Mutating a nanobody against a Vibrio DUF2850 protein

The target was a DUF2850 domain-containing protein from Vibrio, possibly a single domain of it: MVHKSSALRSSRSRFLFVIPLAIVCVFGYFHQQSVDPRKVYGVWVEVDAPPYQSDTLELSSSGVVINNRLVSTSFEFDGKQVTIITGEGATVYVVTGPFDSPRLKRIVPVSPIKQFAKIMM

The starting nanobody, numbered sequentially like the target, was: QVQLVESGGGLVQPGGRLRLSCAASGFTFDIHVMQWYRQSPGTERELVAAINDSGDIADYGDSVKGRFTISRDNAKTTVYLEMNSLKPEDTATYYCSADDDDGEYWGRGTQVTVSS

The predicted pose of the binder on its target:
């Protein structure tokens, strides 16, 4: 009887502990999905610029390539912003626009204003 | 409903100072970049200052750099523009803005007039 009661209390304690852990794991999974940098991987081309003067920005697991030059081996993505920090300073892009036609708007540096559209999926 | 409400504009003499505020509601303020734009009649809207979500990265347009300071208080969901050494060329309607997946959020603007 005491052994059965101890087993039930122990089982409920493990169950109560497992439920909070499961909630934490589910929250962590959805958080990780929301800040997954793969959401911004691809080739982005500057809009509203002449074709010979438009910049190309490539984001990948290998880092940041601008006009076929690797400028950083990494970038930070927090679910909304792409941040690239080099020895020359910070560059910040904001993801905007609808899912099927997303844009990267460069907001740091403030000038000149540049915006990029993702090309061909 | 997203709201951005600018305040603190007014009439000031050249060399004066003003502090603009933008109270935000209806979205997750602390994950959004905030921006200040300005526009004079007959001109295009000009990006004046921007600040990242945490407030540790900011930049300014060349015409205001060194005179204007952008800051934010995420607990109050408010972004500020401290304007010093104001010039007549700073006369404009100032707008607070944020970008999101469904487009841009804009306030109604606050008028700043620098005149003797």
């Amino acid at each position: 009887m005491v052994h059965k009661s101890s087993a039930l209390r122990s089982s409920r304690s493990r169950f109560l502990f497992v439920i909070p852990l499961a909630i934490v794991c589910v929250f962590g999974y959805f958080h990780q999905q929301s800040v997954d940098p793969r959401k911004v991987y691809g080739v982005w081309v500057e809009v509203d610029a002449p074709p010979y003067q438009s910049d190309t920005l490539e984001l990948s697991s290998s880092g940041v390539v601008i006009n076929n030059r690797l400028v950083s081996t990494s970038f930070e993505f927090d679910g909304k912003q792409v941040t690239i920090i080099t020895g020359e300073g910070a560059t910040v892009y904001v993801v905007t626009g609808p899912f099927d036609s997303p844009r990267l708007k460069r907001i740091v540096p403030v000038s000149p204003i540049k915006q990029f559209a993702k090309i061909m999926m | 409903q997203v709201q951005l409400v600018e305040s603190g504009g007014g009439l000031v003499q050249p060399g004066g100072r003003l502090r603009l505020s933008c109270a935000a509601s209806g979205f997750t303020f602390d994950i959004h970049v905030m921006q200040w734009y300005r526009q004079s009649p007959g001109t295009e809207r000009e990006l004046v200052a921007a600040i990242n979500d945490s407030g540790d990265i900011a930049d300014y347009g060349d015409s205001v750099k060194g005179r204007f300071t952008i800051s934010r208080d995420n607990a109050k969901t408010t972004v500020y523009l401290e304007m010093n050494s104001l010039k007549p060329e700073d006369t404009a309607t100032y707008y607070c803005s944020a970008d999101d997946d469904d487009g841009e959020y804009w306030g109604r603007g606050t008028q700043v007039t620098v005149s003797s």

Nothing was measured at the bench; all structures and effects on binding are a model's predictions.

The first design combined Ala50Phe and Ile57Ala in the binder's CDR2. Ala50 had rested on target Ile107, and Ile57 on target Ala90, Val92 and Val108. The pair ranked far worse than the start, with no reliable pose. A phenyl ring may have crowded one spot while alanine left a gap at the other, but the effects could not be separated.

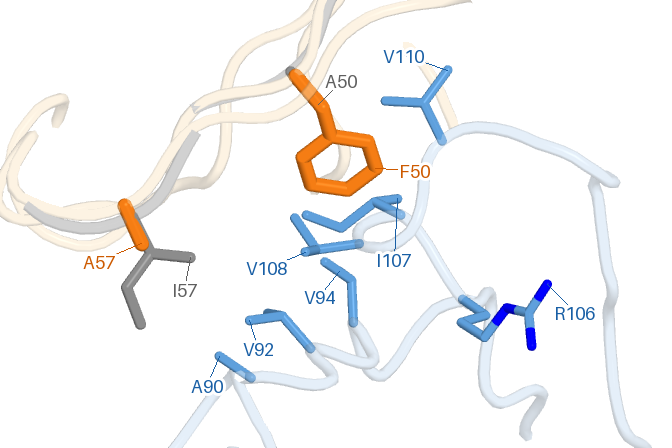
Ala50Phe and Ile57Ala on the earlier pose near target Val92, Ile107 and Val108, with old side chains gray, new ones orange and target residues blue. These views use one predicted model apiece and draw its polar contacts as dashes; a bond that most other predictions lack is treated as absent in the text.

Next came Val33Met in CDR1 with Asp53Thr in CDR2. Val33 had packed against target Gln81, Val94 and Ile107, while Asp53 hydrogen-bonded to Gln81, close to the like charge of target Asp78. This design underperformed badly in silico and could not be placed with confidence. Methionine may have been too long, though the threonine could also have contributed.

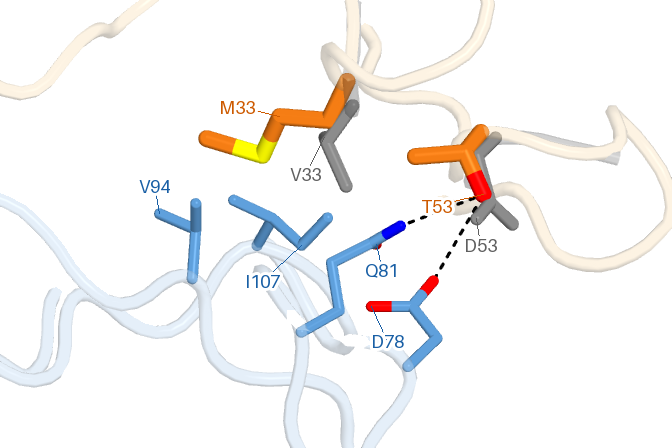
Val33Met and Asp53Thr with target Asp78, Gln81, Val94 and Ile107.

Asp53Ser changed that same aspartate alone, beside target Asp78 and Gln81. It ranked level with the start, which remained the running best. Serine hydrogen-bonded to Gln81 through side chain and backbone, while binder Leu47 lost touch with target Ile113. The charge was apparently dispensable, and removing it brought no clear gain.

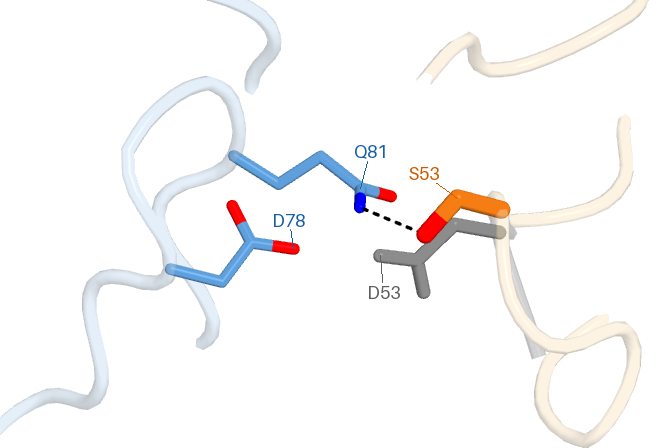
Asp53Ser with target Asp78 and Gln81.

Asp59Ile in CDR2 was paired with Asp99Tyr in CDR3. Asp59 had lain against target Val108, Pro109 and Val110, hydrogen-bonding to the Val110 backbone, and Asp99 had formed a salt bridge with target Lys105. The design was predicted to impair binding severely, and its pose was uncertain. Isoleucine cannot make that side-chain hydrogen bond and tyrosine is bulky; either might have been responsible.

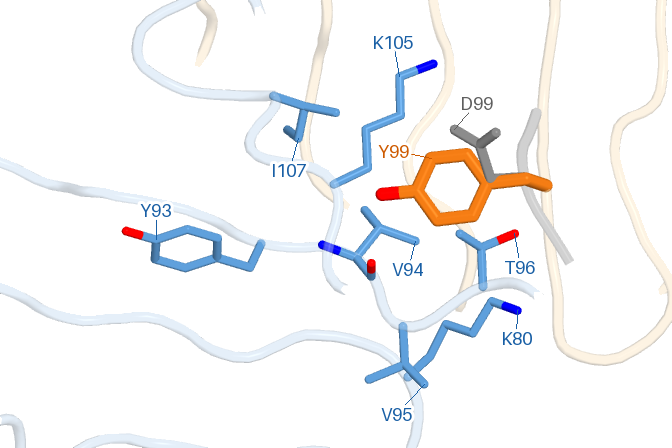
Asp99Tyr on the earlier pose near target Val94, Thr96, Lys105 and Ile107.

Asp101Gly removed a CDR3 side chain that had formed a salt bridge with target Lys80, at a position whose backbone bonded to that of target Gly97. By the model, it was much less likely to bind, and no convincing pose emerged. Besides deleting the charge, glycine may have loosened the loop that presented the backbone bond.

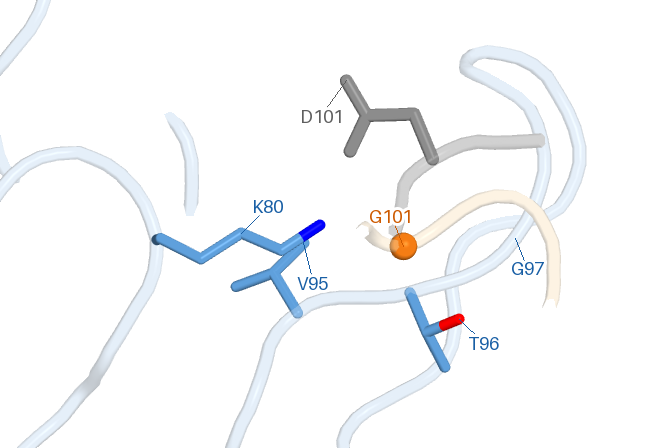
Asp101Gly on the earlier pose near target Lys80 and Gly97.

Asn52Asp altered a CDR2 residue that only grazed target Gln81. It ranked far worse, without a dependable pose. So light a contact hardly explained this, although another negative charge beside binder Asp53 may have been unfavorable.

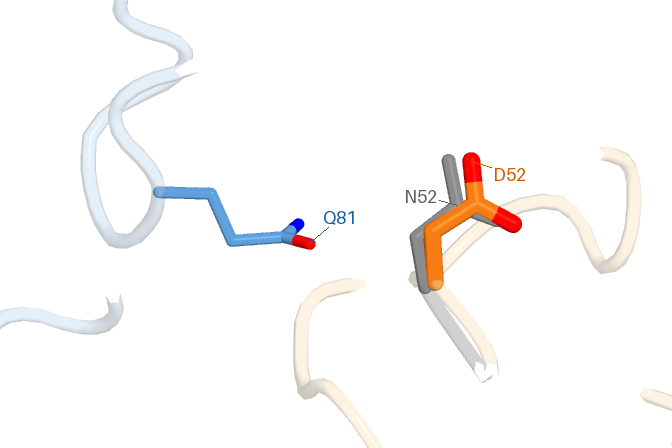
Asn52Asp on the earlier pose with target Gln81.

Ile31Lys, in CDR1, replaced a residue that just brushed target Lys80. Predicted binding was about unchanged, and the mutation was not kept. The lysine was equally peripheral, probably leaving its charge in solvent.

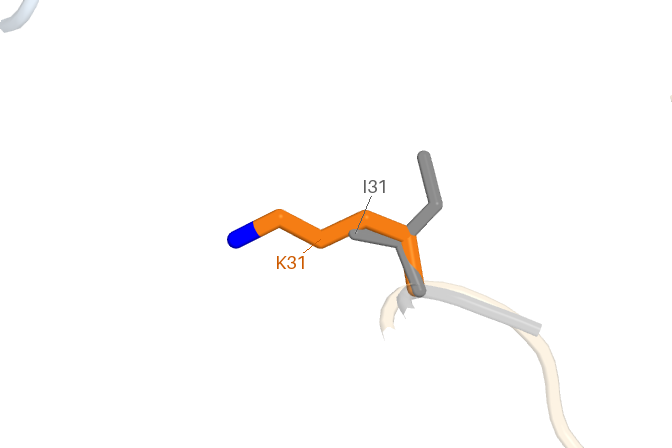
Ile31Lys, with no target residue close enough to be drawn.

Asp100Thr changed a CDR3 residue that had a salt bridge to target Lys80 and a backbone hydrogen bond to target Thr96. The design greatly underperformed the start in silico, with no trustworthy pose. Threonine is polar but neutral, so the lost charge pairing was a plausible cause.

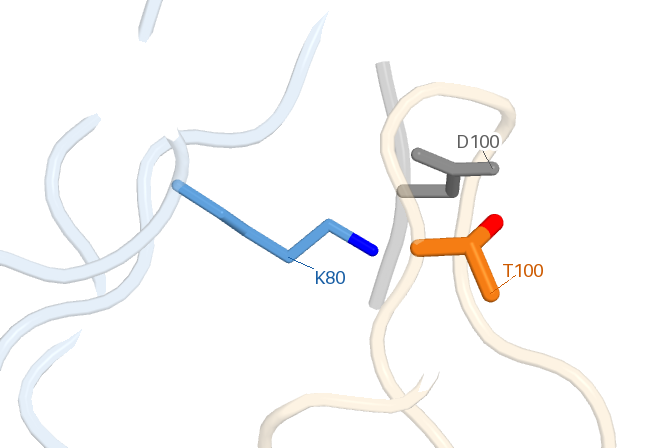
Asp100Thr with target Lys80.

Asp100Trp put a large aromatic in place of the same partner of target Lys80. It ranked far worse and likewise could not be positioned reliably. That such different replacements both fared poorly suggested the starting pose relied on this aspartate, for its charge or for the loop's shape.

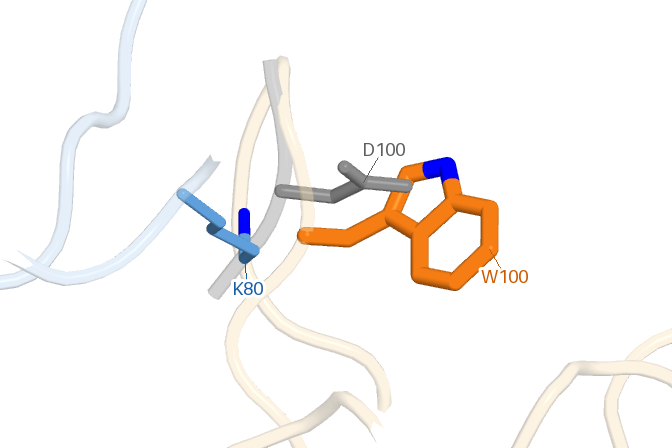
Asp100Trp with target Lys80.

Asp59Asn and Asp101Asn together swapped acids for amides at the binder's links to the target Val110 backbone and to Lys80. The model made this design much less likely to bind and found no firm pose. Since shape was nearly preserved, charge or hydrogen-bonding pattern probably mattered at one or both sites.

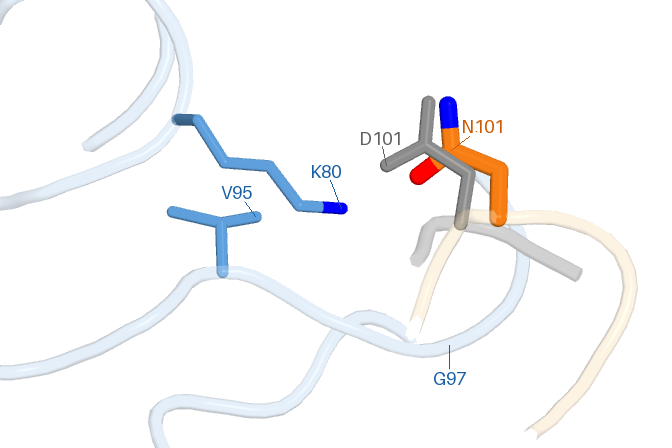
Asp101Asn on the earlier pose near target Lys80, Val95 and Gly97.

Asp53Glu lengthened the acid that bonded to target Gln81 near Asp78. It was predicted to impair binding greatly, leaving the pose unresolved. As serine had been tolerated, the longer reach may have disturbed the fit against Gln81 or brought the charge closer to Asp78.

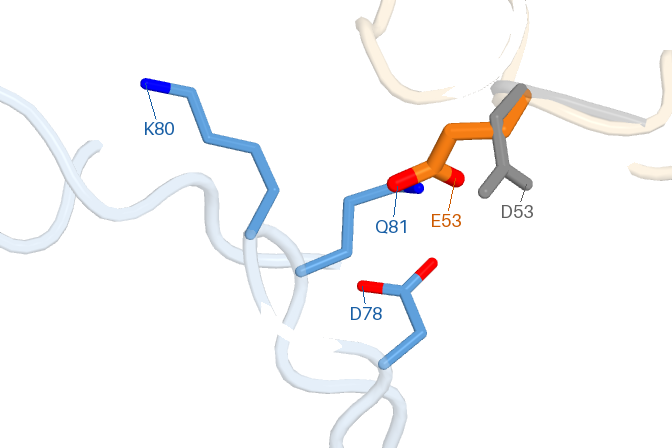
Asp53Glu on the earlier pose with target Asp78, Lys80 and Gln81.

Val33Thr exchanged a methyl for a hydroxyl where the binder met target Gln81, Val94 and Ile107. It ranked far below the start, with no credible pose. The size barely changed, so the likely cost was burying a polar group against hydrophobic side chains.

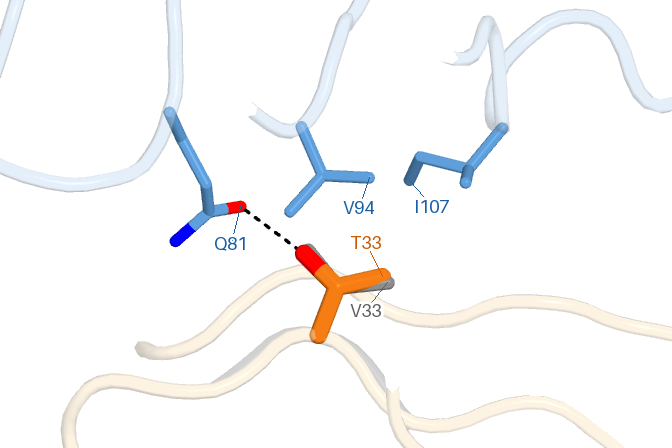
Val33Thr with target Gln81, Val94 and Ile107.

Asp53Ser was then combined with Asp99Leu, replacing the acids that had engaged target Gln81 and Lys105, respectively. The design outperformed the start in silico and became the running best. Ser53 again bonded to Gln81, and Leu99 packed on target Val94, Thr96, Lys105 and Ile107. Binder Gln35 and Tyr37 lost their hydrogen bonds to Lys105, and Leu47 its contact with target Ile113. Because Asp53Ser alone had been neutral, the gain probably came from leucine, whose nonpolar side chain seemed to suit this strand surface better than a charge.

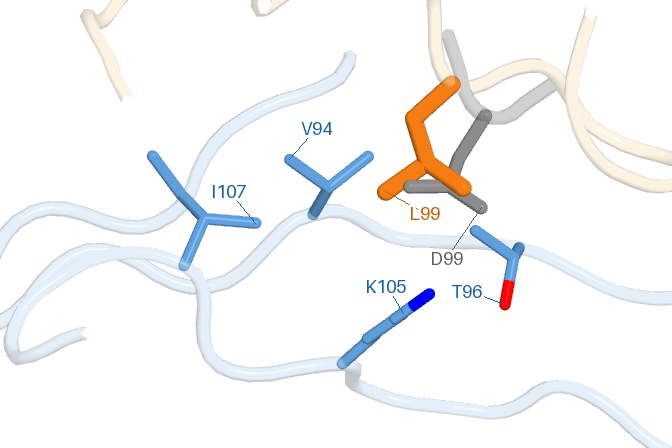
Asp99Leu with target Val94, Thr96, Lys105 and Ile107.

On that background, Thr28Pro changed a CDR1 residue with no persistent target contact. It ranked about the same and was not carried forward. Proline made no lasting contact either, and although binder Leu99 slipped off target Thr96, this seemed to cost little.

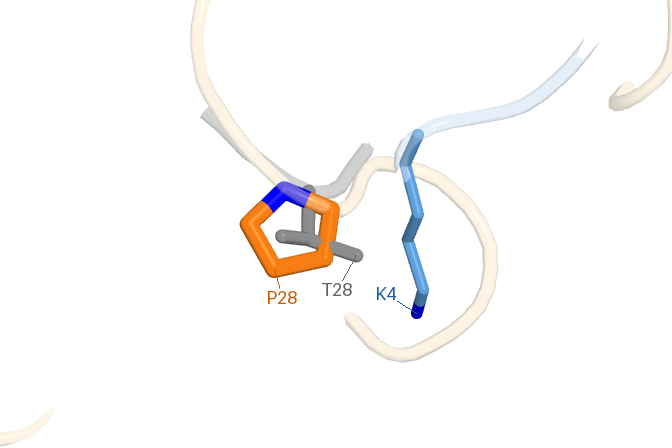
Thr28Pro with target Lys4.

Leu99Val shortened the binder side chain lying across target Val94, Thr96, Lys105 and Ile107. The design matched the running best in silico, so leucine stayed. Valine reached only Val94, suggesting that nonpolar character there mattered more than the breadth of contact.

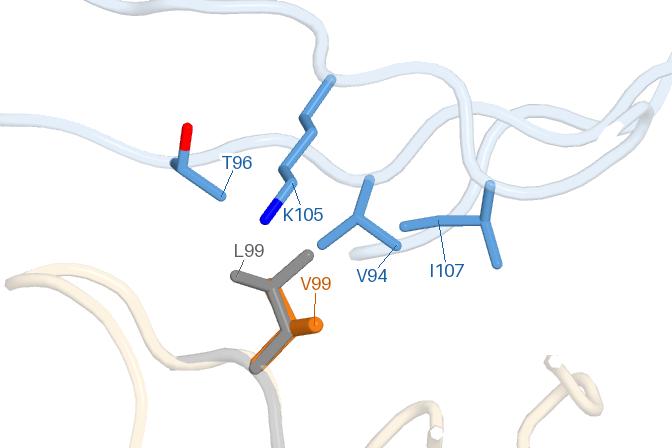
Leu99Val with target Val94, Thr96, Lys105 and Ile107.

Val33Leu enlarged the binder residue facing target Gln81, Val94 and Ile107. It ranked far worse than the running best and lacked a reliable pose. Leucine is just as nonpolar, so the site probably had no room for the extra bulk.

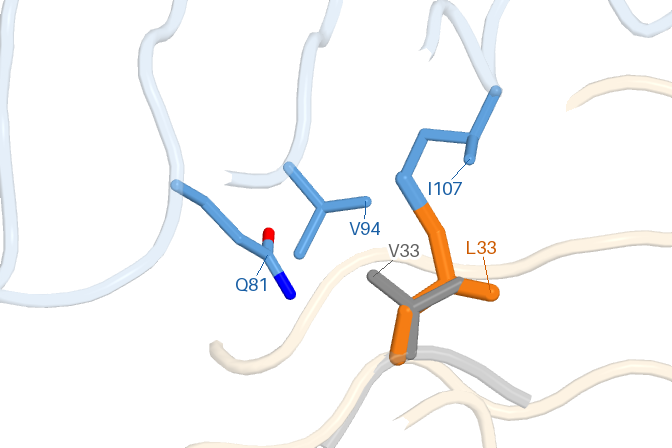
Val33Leu with target Gln81, Val94 and Ile107.

Ile57Leu moved the branch point of the binder side chain covering target Ala90, Val92 and Val108. This design was much less likely to bind, by the model, and its placement was uncertain. With volume unchanged, isoleucine's particular shape, or its preference for strand conformations, may have been what counted.

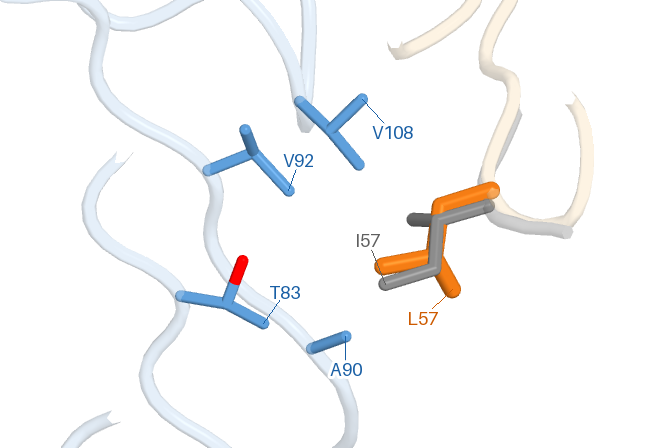
Ile57Leu with target Thr83, Ala90, Val92 and Val108.

Phe29Ser replaced a CDR1 aromatic that had no regular contact with the target. It was predicted to improve binding greatly and became the running best. Serine made no steady contact either, but the pose shifted. Binder His32 now packed on target Thr96, and Gln35 and Tyr37 regained their bonds to target Lys105, while Val33 and Ser53 let go of target Gln81. This phenylalanine usually anchors CDR1 in the nanobody core, so its removal may have let the loop resettle, an indirect effect that the contacts alone could not establish.

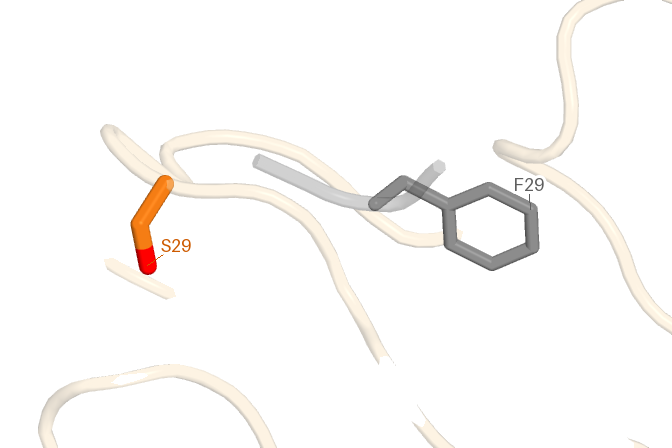
Phe29Ser, with the old binder laid onto the new pose and no target residue close enough to be drawn.

Val33Ala trimmed the binder side chain that, in the shifted pose, touched target Val94 and Ile107. It ranked better and was kept. Alanine contacted only Val94. Binder Asp30 gained a salt bridge to target Lys80, His32 moved from target Thr96 to Lys80, and binder Asp100 lost a backbone bond to target Gly97. The smaller side chain probably let CDR1 sit closer while staying nonpolar, consistent with the poor showing of leucine and threonine in the earlier pose.

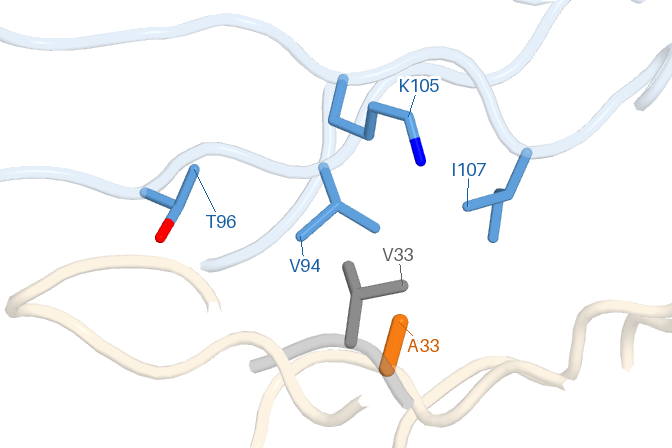
Val33Ala with target Val94, Thr96, Lys105 and Ile107.

The best design overall carried Phe29Ser, Val33Ala, Asp53Ser and Asp99Leu, ranked far better than the start and had a confidently predicted interface: QVQLVESGGGLVQPGGRLRLSCAASGFTSDIHAMQWYRQSPGTERELVAAINSSGDIADYGDSVKGRFTISRDNAKTTVYLEMNSLKPEDTATYYCSALDDDGEYWGRGTQVTVSS

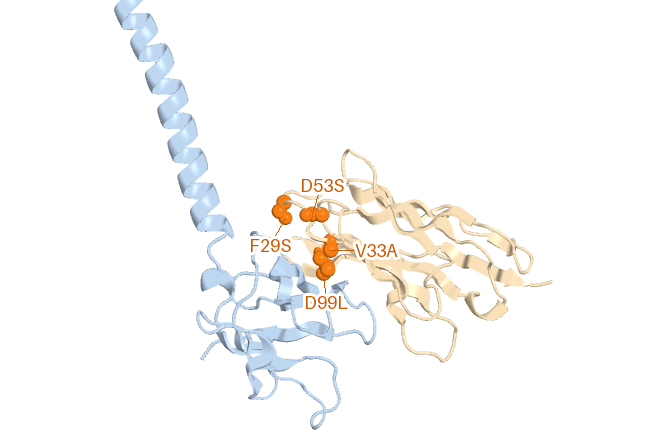
The final complex, target pale blue and binder pale orange, with side chains that differ from the start as orange spheres.

The predictions favor a binder that covers the target's hydrophobic strand surface with closely fitted nonpolar side chains: a small alanine at 33 and leucine or valine at 99 against Val94, Ile57 against Val92, and Ala50 against Ile107. Framework Leu47 extends this packing onto the target loop at Val110 and Ile113.

Around that patch they favor polar partners: binder Asp30 for target Lys80, Asn52 for Gln81, Gln35 and Tyr37 for Lys105, and Asp59 for the Val110 backbone. Binder His32 bonds to the target Val95 backbone, and the CDR3 backbone at Asp100, Asp101 and Gly103 bonds to target Thr96 and Gly97. Both CDR3 aspartates seem worth keeping, although their Lys80 salt bridges were absent from the final model and they were tested only in the starting pose. Serine is favored over phenylalanine at binder position 29, apparently for loop geometry. The changes to avoid, by the model, are added bulk or polarity at 33, a reshaped side chain at 57, an acid at 52 and a longer acid at 53.